# Fitting a helical minibinder to a plant hydrolase

The surface our binder covers is a patch of exposed aromatic side chains, edged by arginines and aspartates and built from loops, strands and a short stretch of helix. It belongs to a metal-dependent protein hydrolase from flowering plants (Mesangiospermae), and our sequence may be just one domain of that protein.

Target: LWQWKLHLFELEQELKTDPLTKYVLYEDERSKGWRVQAVSVAPDRFESRKALPEKWRGMRDDELSKETGIPGCVFIHMSGFIGGNKTYEGALEMARAALKC

Starting binder, 77 residues: ESALLKLLKRIMKEFYDILKENGDEDSGAADEVKDFLDFIEEKVEANPTDDTLRQGLKFFADYFGDYADELIKALNQ

This is the structural model for those sequences.
């Protein structure tokens, strides 16, 4: 999983993309739910380029879905580095909502 | 170096096991911890230095509150 992130950073250097990618979506193999993960500033740094919104961090399940207005939310990590939704569409909505904050 | 990494991996595994044993009635809790552990491992694999491990411990501390604070005190310089 982390190998594609190294390729992402290398590709960005070559392409000089602007704006840089903020979030990636992927299916979690265990739960079959979907993750929205904030891309780090560098391969070996923990700081996110754009962490998930502070107002939603640490929230879960129905409370989170109510606050975001997005069905199927599972969690947003306290640090904002990753969040989860039961569906791809929900995770995409979470990423889109996070971009607007 | 490698001693700190072994300690971190053991602590993370024990914490994960405790969460599993207490029942994950919150459907995402165990998965959230696993995602967090994978994130730390990813960063350490990218640059296996004490600096990366210390960043991982700080990131862990931000997630696990009082437990992490006591761990950091025990490991801190």
């Amino acid at each position: 999983l982390w190998q594609w992130k190294l390729h992402l950073f290398e590709l960005e250097q070559e392409l000089k993309t602007d704006p840089l990618t903020k979030y990636v979506l992927y299916e979690d193999e265990r739960s079959k739910g979907w993750r929205v993960q904030a891309v780090s500033v560098a391969p070996d740094r923990f700081e996110s380029r754009k962490a998930l919104p502070e107002k939603w961090r640490g929230m879960r399940d129905d409370e989170l879905s109510k606050e975001t207005g997005i069905p199927g939310c599972v969690f947003i990590h306290m640090s904002g580095f990753i969040g989860g939704n039961k569906t791809y569409e929900g995770a995409l909505e979470m990423a889109r909502a996070a971009l607007k904050c | 170096e490698s001693a700190l990494l072994k300690l971190l991996k053991r602590i993370m595994k024990e914490f994960y096991d405790i969460l599993k044993e207490n029942g994950d009635e919150d459907s995402g809790a165990a998965d959230e911890v696993k995602d967090f552990l994978d994130f730390i491992e990813e960063k350490v694999e990218a640059n296996p230095t004490d600096d990366t491990l210390r960043q991982g411990l700080k990131f862990f501390a931000d997630y696990f509150g009082d437990y992490a604070d006591e761990l950091i005190k025990a490991l801190n310089q």

All structures here are models, and computation, not measurement, decides whether a change strengthens, weakens or maintains binding.

The binder presents its second and third helices. In the middle, its Phe39 and Phe59 lie against the target's Phe46 and Phe81, and its Lys43 reaches into the target loop from Ser40 to Phe46. Toward the edges, binder carboxylates pair with target arginines and a lysine. Each step makes substitutions in the incumbent, the best design so far, and is compared with it.

## Step 1: D26N/E32V/F39W

This trio is predicted to be harmful, and the variant has no reliable placement on the target. Binder Asp26 has no lasting contact to lose, but Glu32 forms a salt bridge with target Arg60, which valine cannot do. Tryptophan may also be too large for Phe39's place against target Phe46 and Phe81.

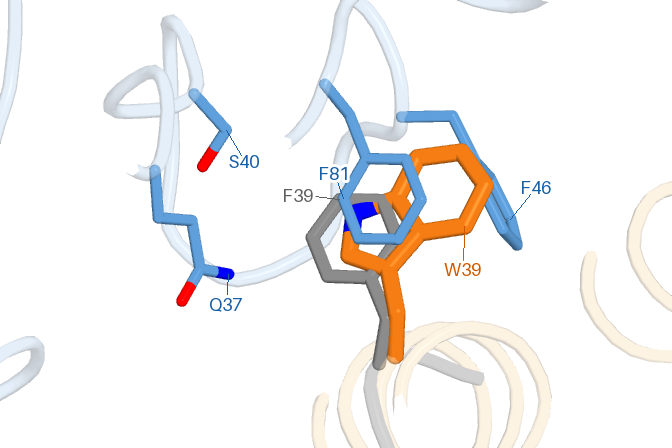
F39W near target Gln37, Ser40, Phe46 and Phe81, with the old side chain gray, the new one orange and target residues blue. Here and below, any dashes link polar atoms that lie close in one sampled model; the text follows the consensus of the predictions, so the two can differ.

## Step 2: K43R/G56Y

Here the prediction is very harmful, with no dependable model of the complex. Binder Lys43 hydrogen-bonds to target Ser40 and to the backbone of Ala42, Pro43 and Arg45. Arginine keeps the charge, but its broad, flat tip may not fit. Binder Gly56 only grazes target Phe46, yet a tyrosine there could crowd it. Either might be responsible.

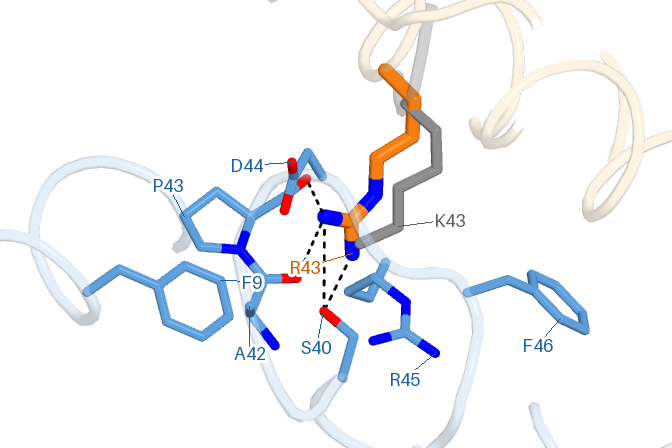
K43R with target Phe9, Ser40 and the stretch from Ala42 to Phe46.

## Step 3: D26N

Alone, D26N is predicted to be harmless, and the incumbent stays. Neither side chain at this binder loop position holds on to the target. Binder Asp31 trades its salt bridge with target Arg30 for contact with Arg35 and Phe75, to no net effect. Suspicion for step 1 therefore shifts to E32V and F39W.

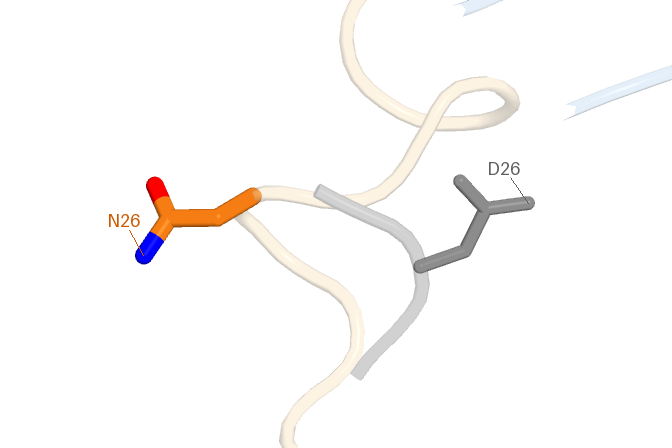
D26N, with the old binder laid onto the new pose and no target residue near enough to draw.

## Step 4: E32S/T52L/F59M

These substitutions come out as harmful in the prediction, leaving the binder's position uncertain. Serine gives up Glu32's salt bridge to target Arg60, and methionine removes the ring that meets target Phe46, Ser79 and Phe81. Leucine adds bulk where binder Thr52 just brushes the target loop. We cannot separate these costs.

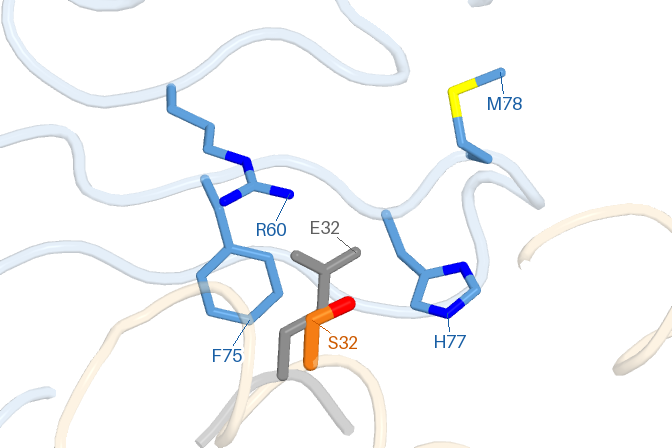
E32S with target Arg60, Phe75, His77 and Met78.

## Step 5: D35S

D35S is expected to be harmless, so we keep the incumbent. Binder Asp35 pairs with target Arg35, but also sits near the like charge of target Asp28. Serine hydrogen-bonds to that arginine and still touches target Ile82. Losing an attraction and a repulsion together plausibly evens out.

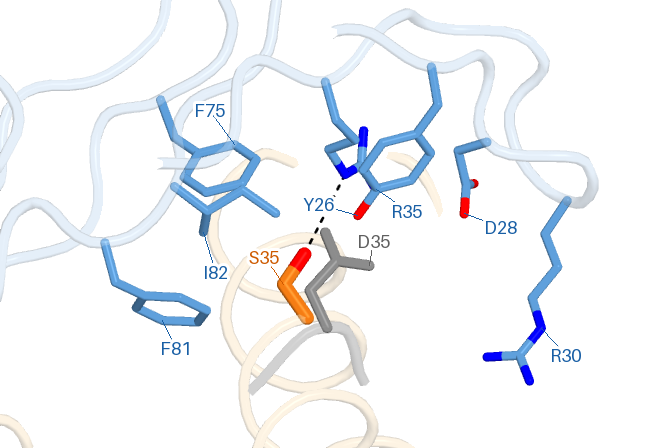
D35S with target Tyr26, Asp28, Arg30, Arg35, Phe75, Phe81 and Ile82.

## Step 6: E32D/K43R/A46E

The predicted effect is harmful, and no trustworthy arrangement emerges. Aspartate shortens the binder's reach toward target Arg60, while arginine again replaces the lysine in the target loop. Binder Ala46 rests against target Pro43 and Asp44, so glutamate there may bring two negative charges together.

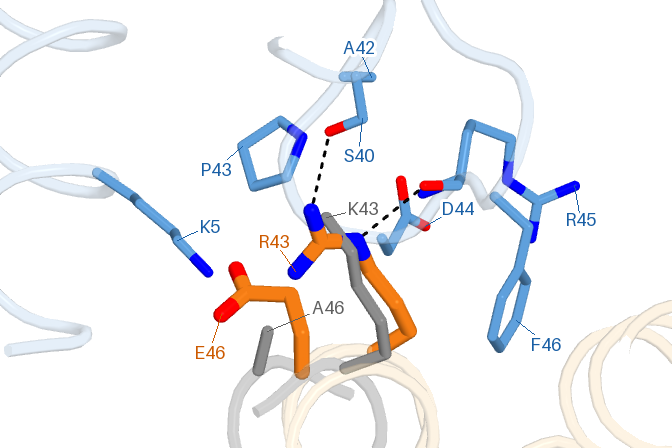
K43R and A46E with target Lys5, Ser40 and Ala42 through Phe46.

## Step 7: A46P/F59V

This pair is predicted to be severely harmful, and the complex cannot be modelled with confidence. Proline lacks the amide hydrogen a helix needs, and may distort the end of binder helix 2 beside target Pro43. Valine is probably too short to replace Phe59 against the target's aromatic rings.

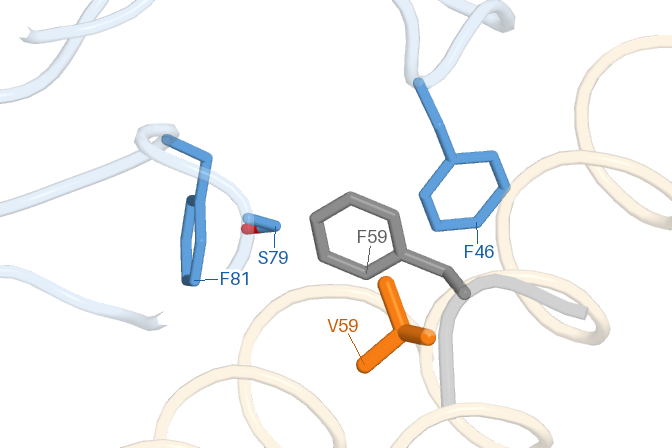
F59V near target Phe46, Ser79 and Phe81, with the variant laid onto the earlier design's pose.

## Step 8: K43N

By itself, K43N is predicted to be highly harmful; the binder no longer finds a convincing place. Now we can assign the loss to one position. Lysine lays a long chain along the target loop and ends in a charged group well suited to backbone carbonyls. Asparagine, short and neutral, likely cannot do either job.

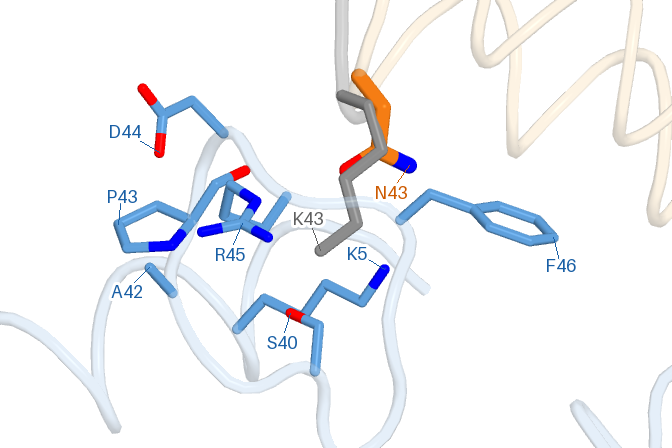
K43N with target Lys5, Ser40 and the loop residues Ala42 to Phe46.

## Step 9: A29L

A29L is predicted to be helpful and becomes the incumbent. Binder position 29 only skims target Arg60, before and after, so direct contact explains little. Elsewhere, binder Tyr67 gains a hydrogen bond to target His77 and binder Glu70 a salt bridge to Arg60, while binder Glu45 loses its packing against target Trp2. Leucine may subtly change how the helices sit.

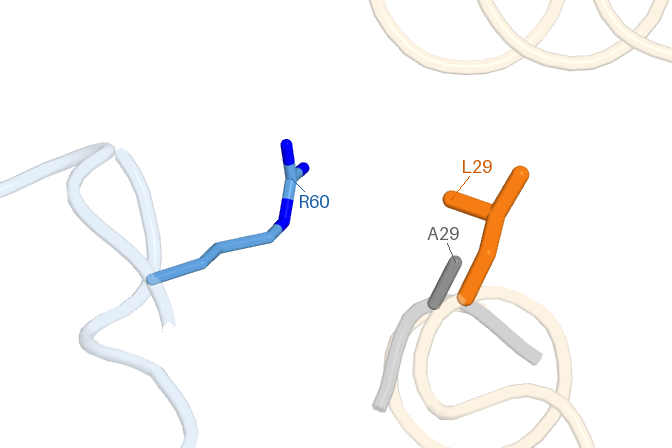
A29L beside target Arg60.

## Step 10: A46F/F59A

The computed verdict is very harmful, with no credible bound model. A large ring replaces binder Ala46 next to target Pro43 and Asp44, while Phe59 shrinks to a methyl group. Crowding at one site, a hollow beside target Phe46 and Phe81 at the other, or both could explain it.

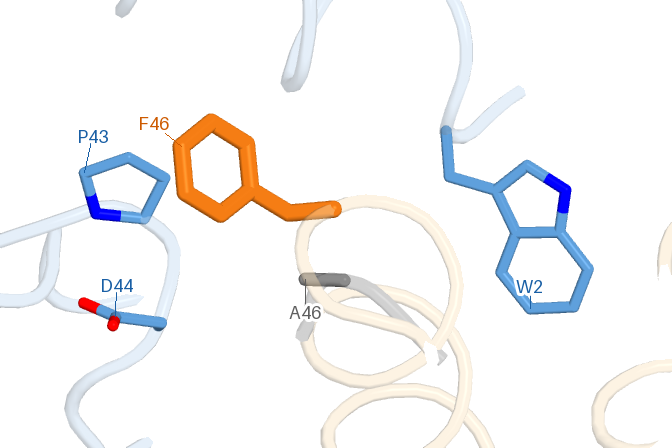
A46F with target Trp2, Pro43 and Asp44.

## Step 11: A46I/L57M/Y63E

Together these are predicted to be harmful. Binder Ile46 keeps alanine's partners and adds target Trp2 and Leu6, and position 57 stays off the interface. Binder Glu63 retains only target Met78, where tyrosine also met His77 and Ser79. The Tyr67 and Glu70 interactions from step 9 vanish, as does Lys43's bond to the backbone of target Ala42. New hydrophobic contact, then, does not guarantee a better design.

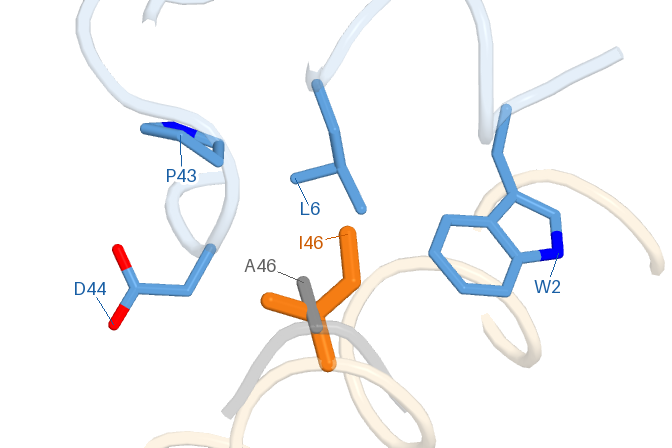
A46I with target Trp2, Leu6, Pro43 and Asp44.

## Step 12: E42Y/Y63S

We get a strongly harmful prediction, and the binder's placement is unresolved. Binder Glu42 lies against target Trp2 and forms a salt bridge with Lys5, which tyrosine cannot supply. Serine at binder position 63 removes the ring that covers target His77, Met78 and Ser79. This step alone cannot say which matters.

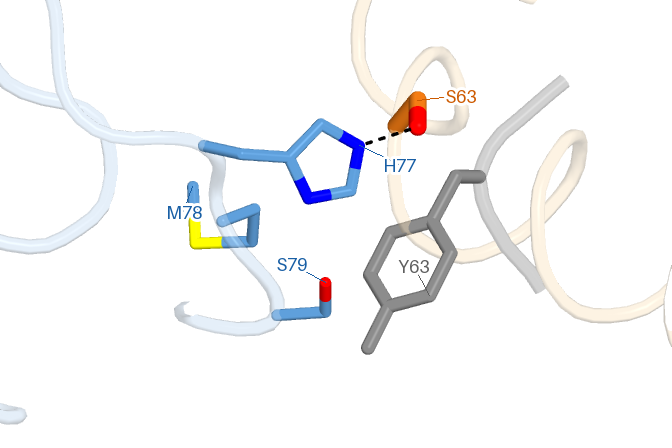
Y63S near target His77, Met78 and Ser79.

## Step 13: S27P/G28S/K34Y

This combination is predicted to be very helpful, giving us a new incumbent. Where glycine had no lasting contact, binder Ser28 hydrogen-bonds to target Asp61 and, through backbone, to Arg60. Binder Tyr34 lies against target Arg30 as lysine did, but without a like charge. Pro27 stays clear of the target and may stiffen the start of helix 2.

Binder Gln55 also gains a bond to the backbone of target Asp44, while the Tyr67 and Glu70 interactions drop out. The credit belongs to the three substitutions jointly.

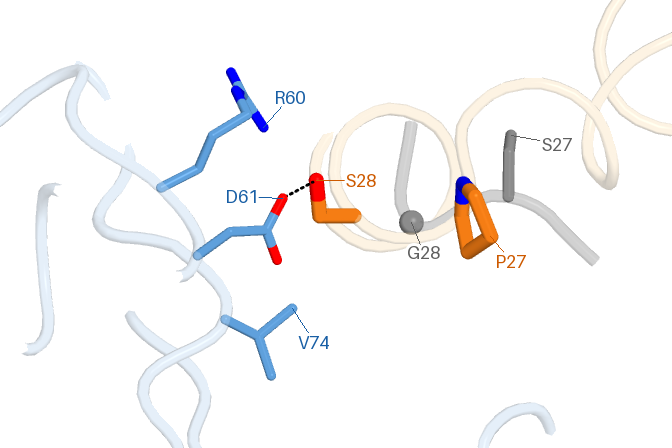
G28S and S27P with target Arg60, Asp61 and Val74.

## Step 14: L29F/Q55E

Harmful is the prediction for this pair. Binder Leu29 now rests against target Arg60, as does phenylalanine. Binder Glu55 gains a salt bridge to target Arg45 and a bond to the Phe46 backbone, but loses glutamine's bond to the Asp44 backbone. Binder Asp51 meanwhile loses its own bridge to Arg45, and Ser28 its backbone bond to Arg60. The new ion pair may simply displace an old one.

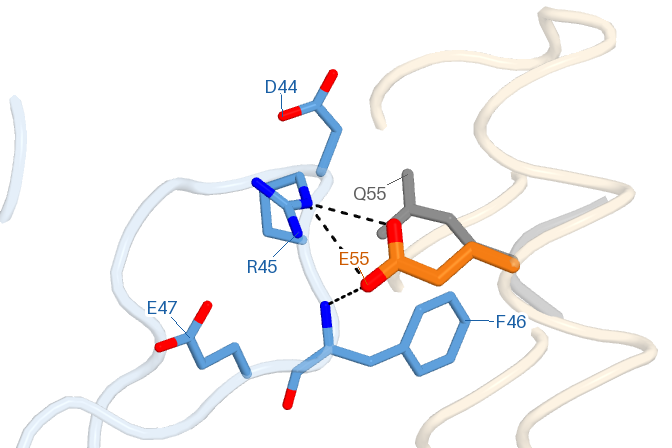
Q55E with target Asp44, Arg45, Phe46 and Glu47.

## Step 15: Y63S

Y63S alone is predicted to be harmless, and the incumbent stands. Serine scarcely reaches target His77, so the tyrosine's broader contact seems dispensable. That points to E42Y as the likelier problem in step 12, although the incumbent has changed since then.

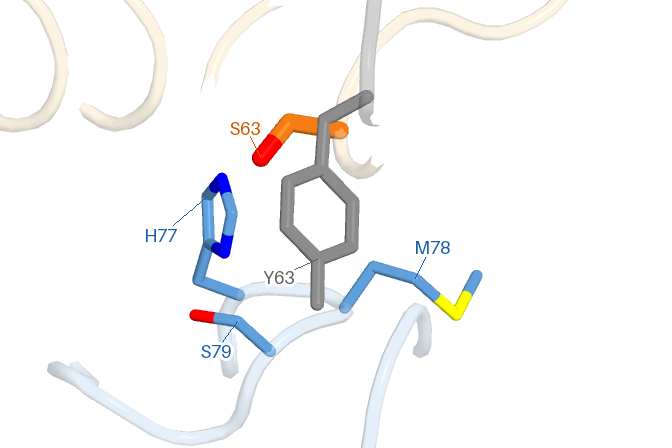
Y63S with target His77, Met78 and Ser79.

## Step 16: D31P/K43Y

These two are expected to be extremely harmful, and no well-defined complex results. Proline removes binder Asp31's salt bridge with target Arg35 and may kink the helix. Tyrosine puts a bulky, neutral ring where Lys43 bonds to the target loop, a position already shown to be sensitive.

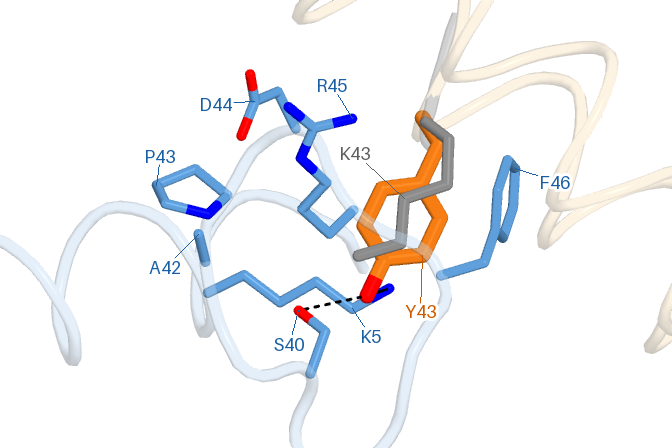
K43Y with target Lys5, Ser40 and Ala42 through Phe46.

## Step 17: D35S/A68I

The pair is predicted to be helpful and takes over as incumbent. Binder Ser35 again hydrogen-bonds to target Arg35 and touches Ile82, with no charge to repel Asp28. Ile68 makes no persistent target contact. Binder Tyr67 and Glu70 regain target His77 and Arg60, while Ser28 loses its backbone bond to Arg60 and Phe59 leaves target Ser79.

Since D35S made no difference in step 5, the gain may come from isoleucine adjusting the binder's own packing, or from serine working better in this background.

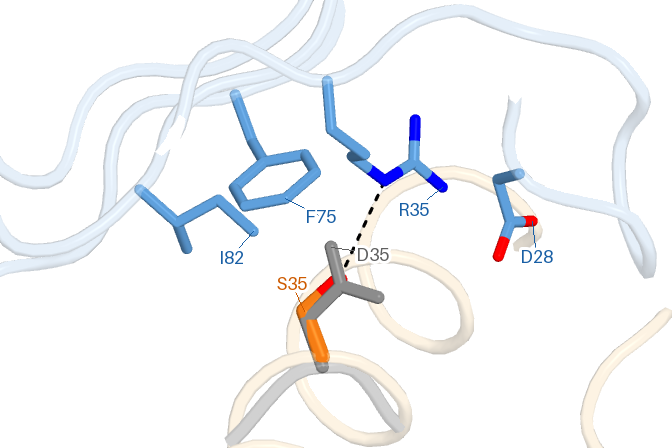
D35S with target Asp28, Arg35, Phe75 and Ile82.

## The resulting design

The best design carries S27P/G28S/A29L/K34Y/D35S/A68I. It is predicted to bind far better than the start, with a confidently modelled interface.

Its sequence: ESALLKLLKRIMKEFYDILKENGDEDPSLADEVYSFLDFIEEKVEANPTDDTLRQGLKFFADYFGDYIDELIKALNQ

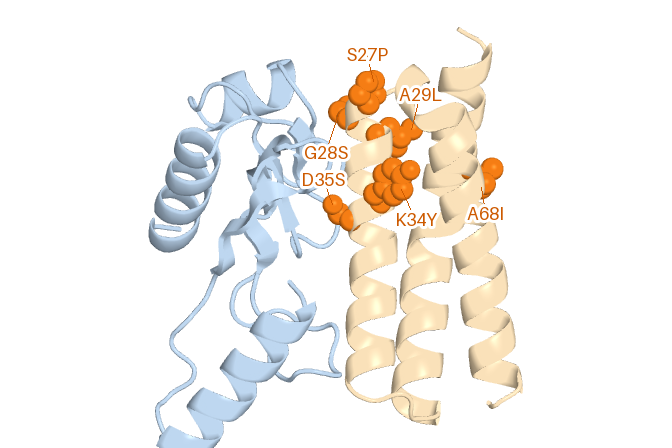
The whole final complex, with the target pale blue, the binder pale orange and side chains that differ from the start as orange spheres.

## What this target wants

Most clearly, the predictions favor lysine at binder position 43, reaching into the target's Ser40 to Phe46 loop. They also favor keeping binder Phe39 and Phe59 against target Phe46 and Phe81, a small residue at 46, glutamine at 55, and glutamates at 32 and 42 for target Arg60 and Lys5. These latter preferences are less certain, because each position was changed only alongside others.

The predicted gains come at the rim and within the binder: proline at 27, a small hydrogen-bonding serine at 28 for target Asp61, leucine at 29 beside target Arg60, tyrosine at 34 against target Arg30, serine at 35 near target Asp28 and Arg35, and isoleucine at 68. Only the leucine is shown to help by itself. Binder positions 26 and 63 each tolerate a polar replacement.

On this evidence, avoid replacing Lys43, even with arginine, and be wary of shrinking Phe59, removing the paired carboxylates, or putting proline into helix 2 beyond its start.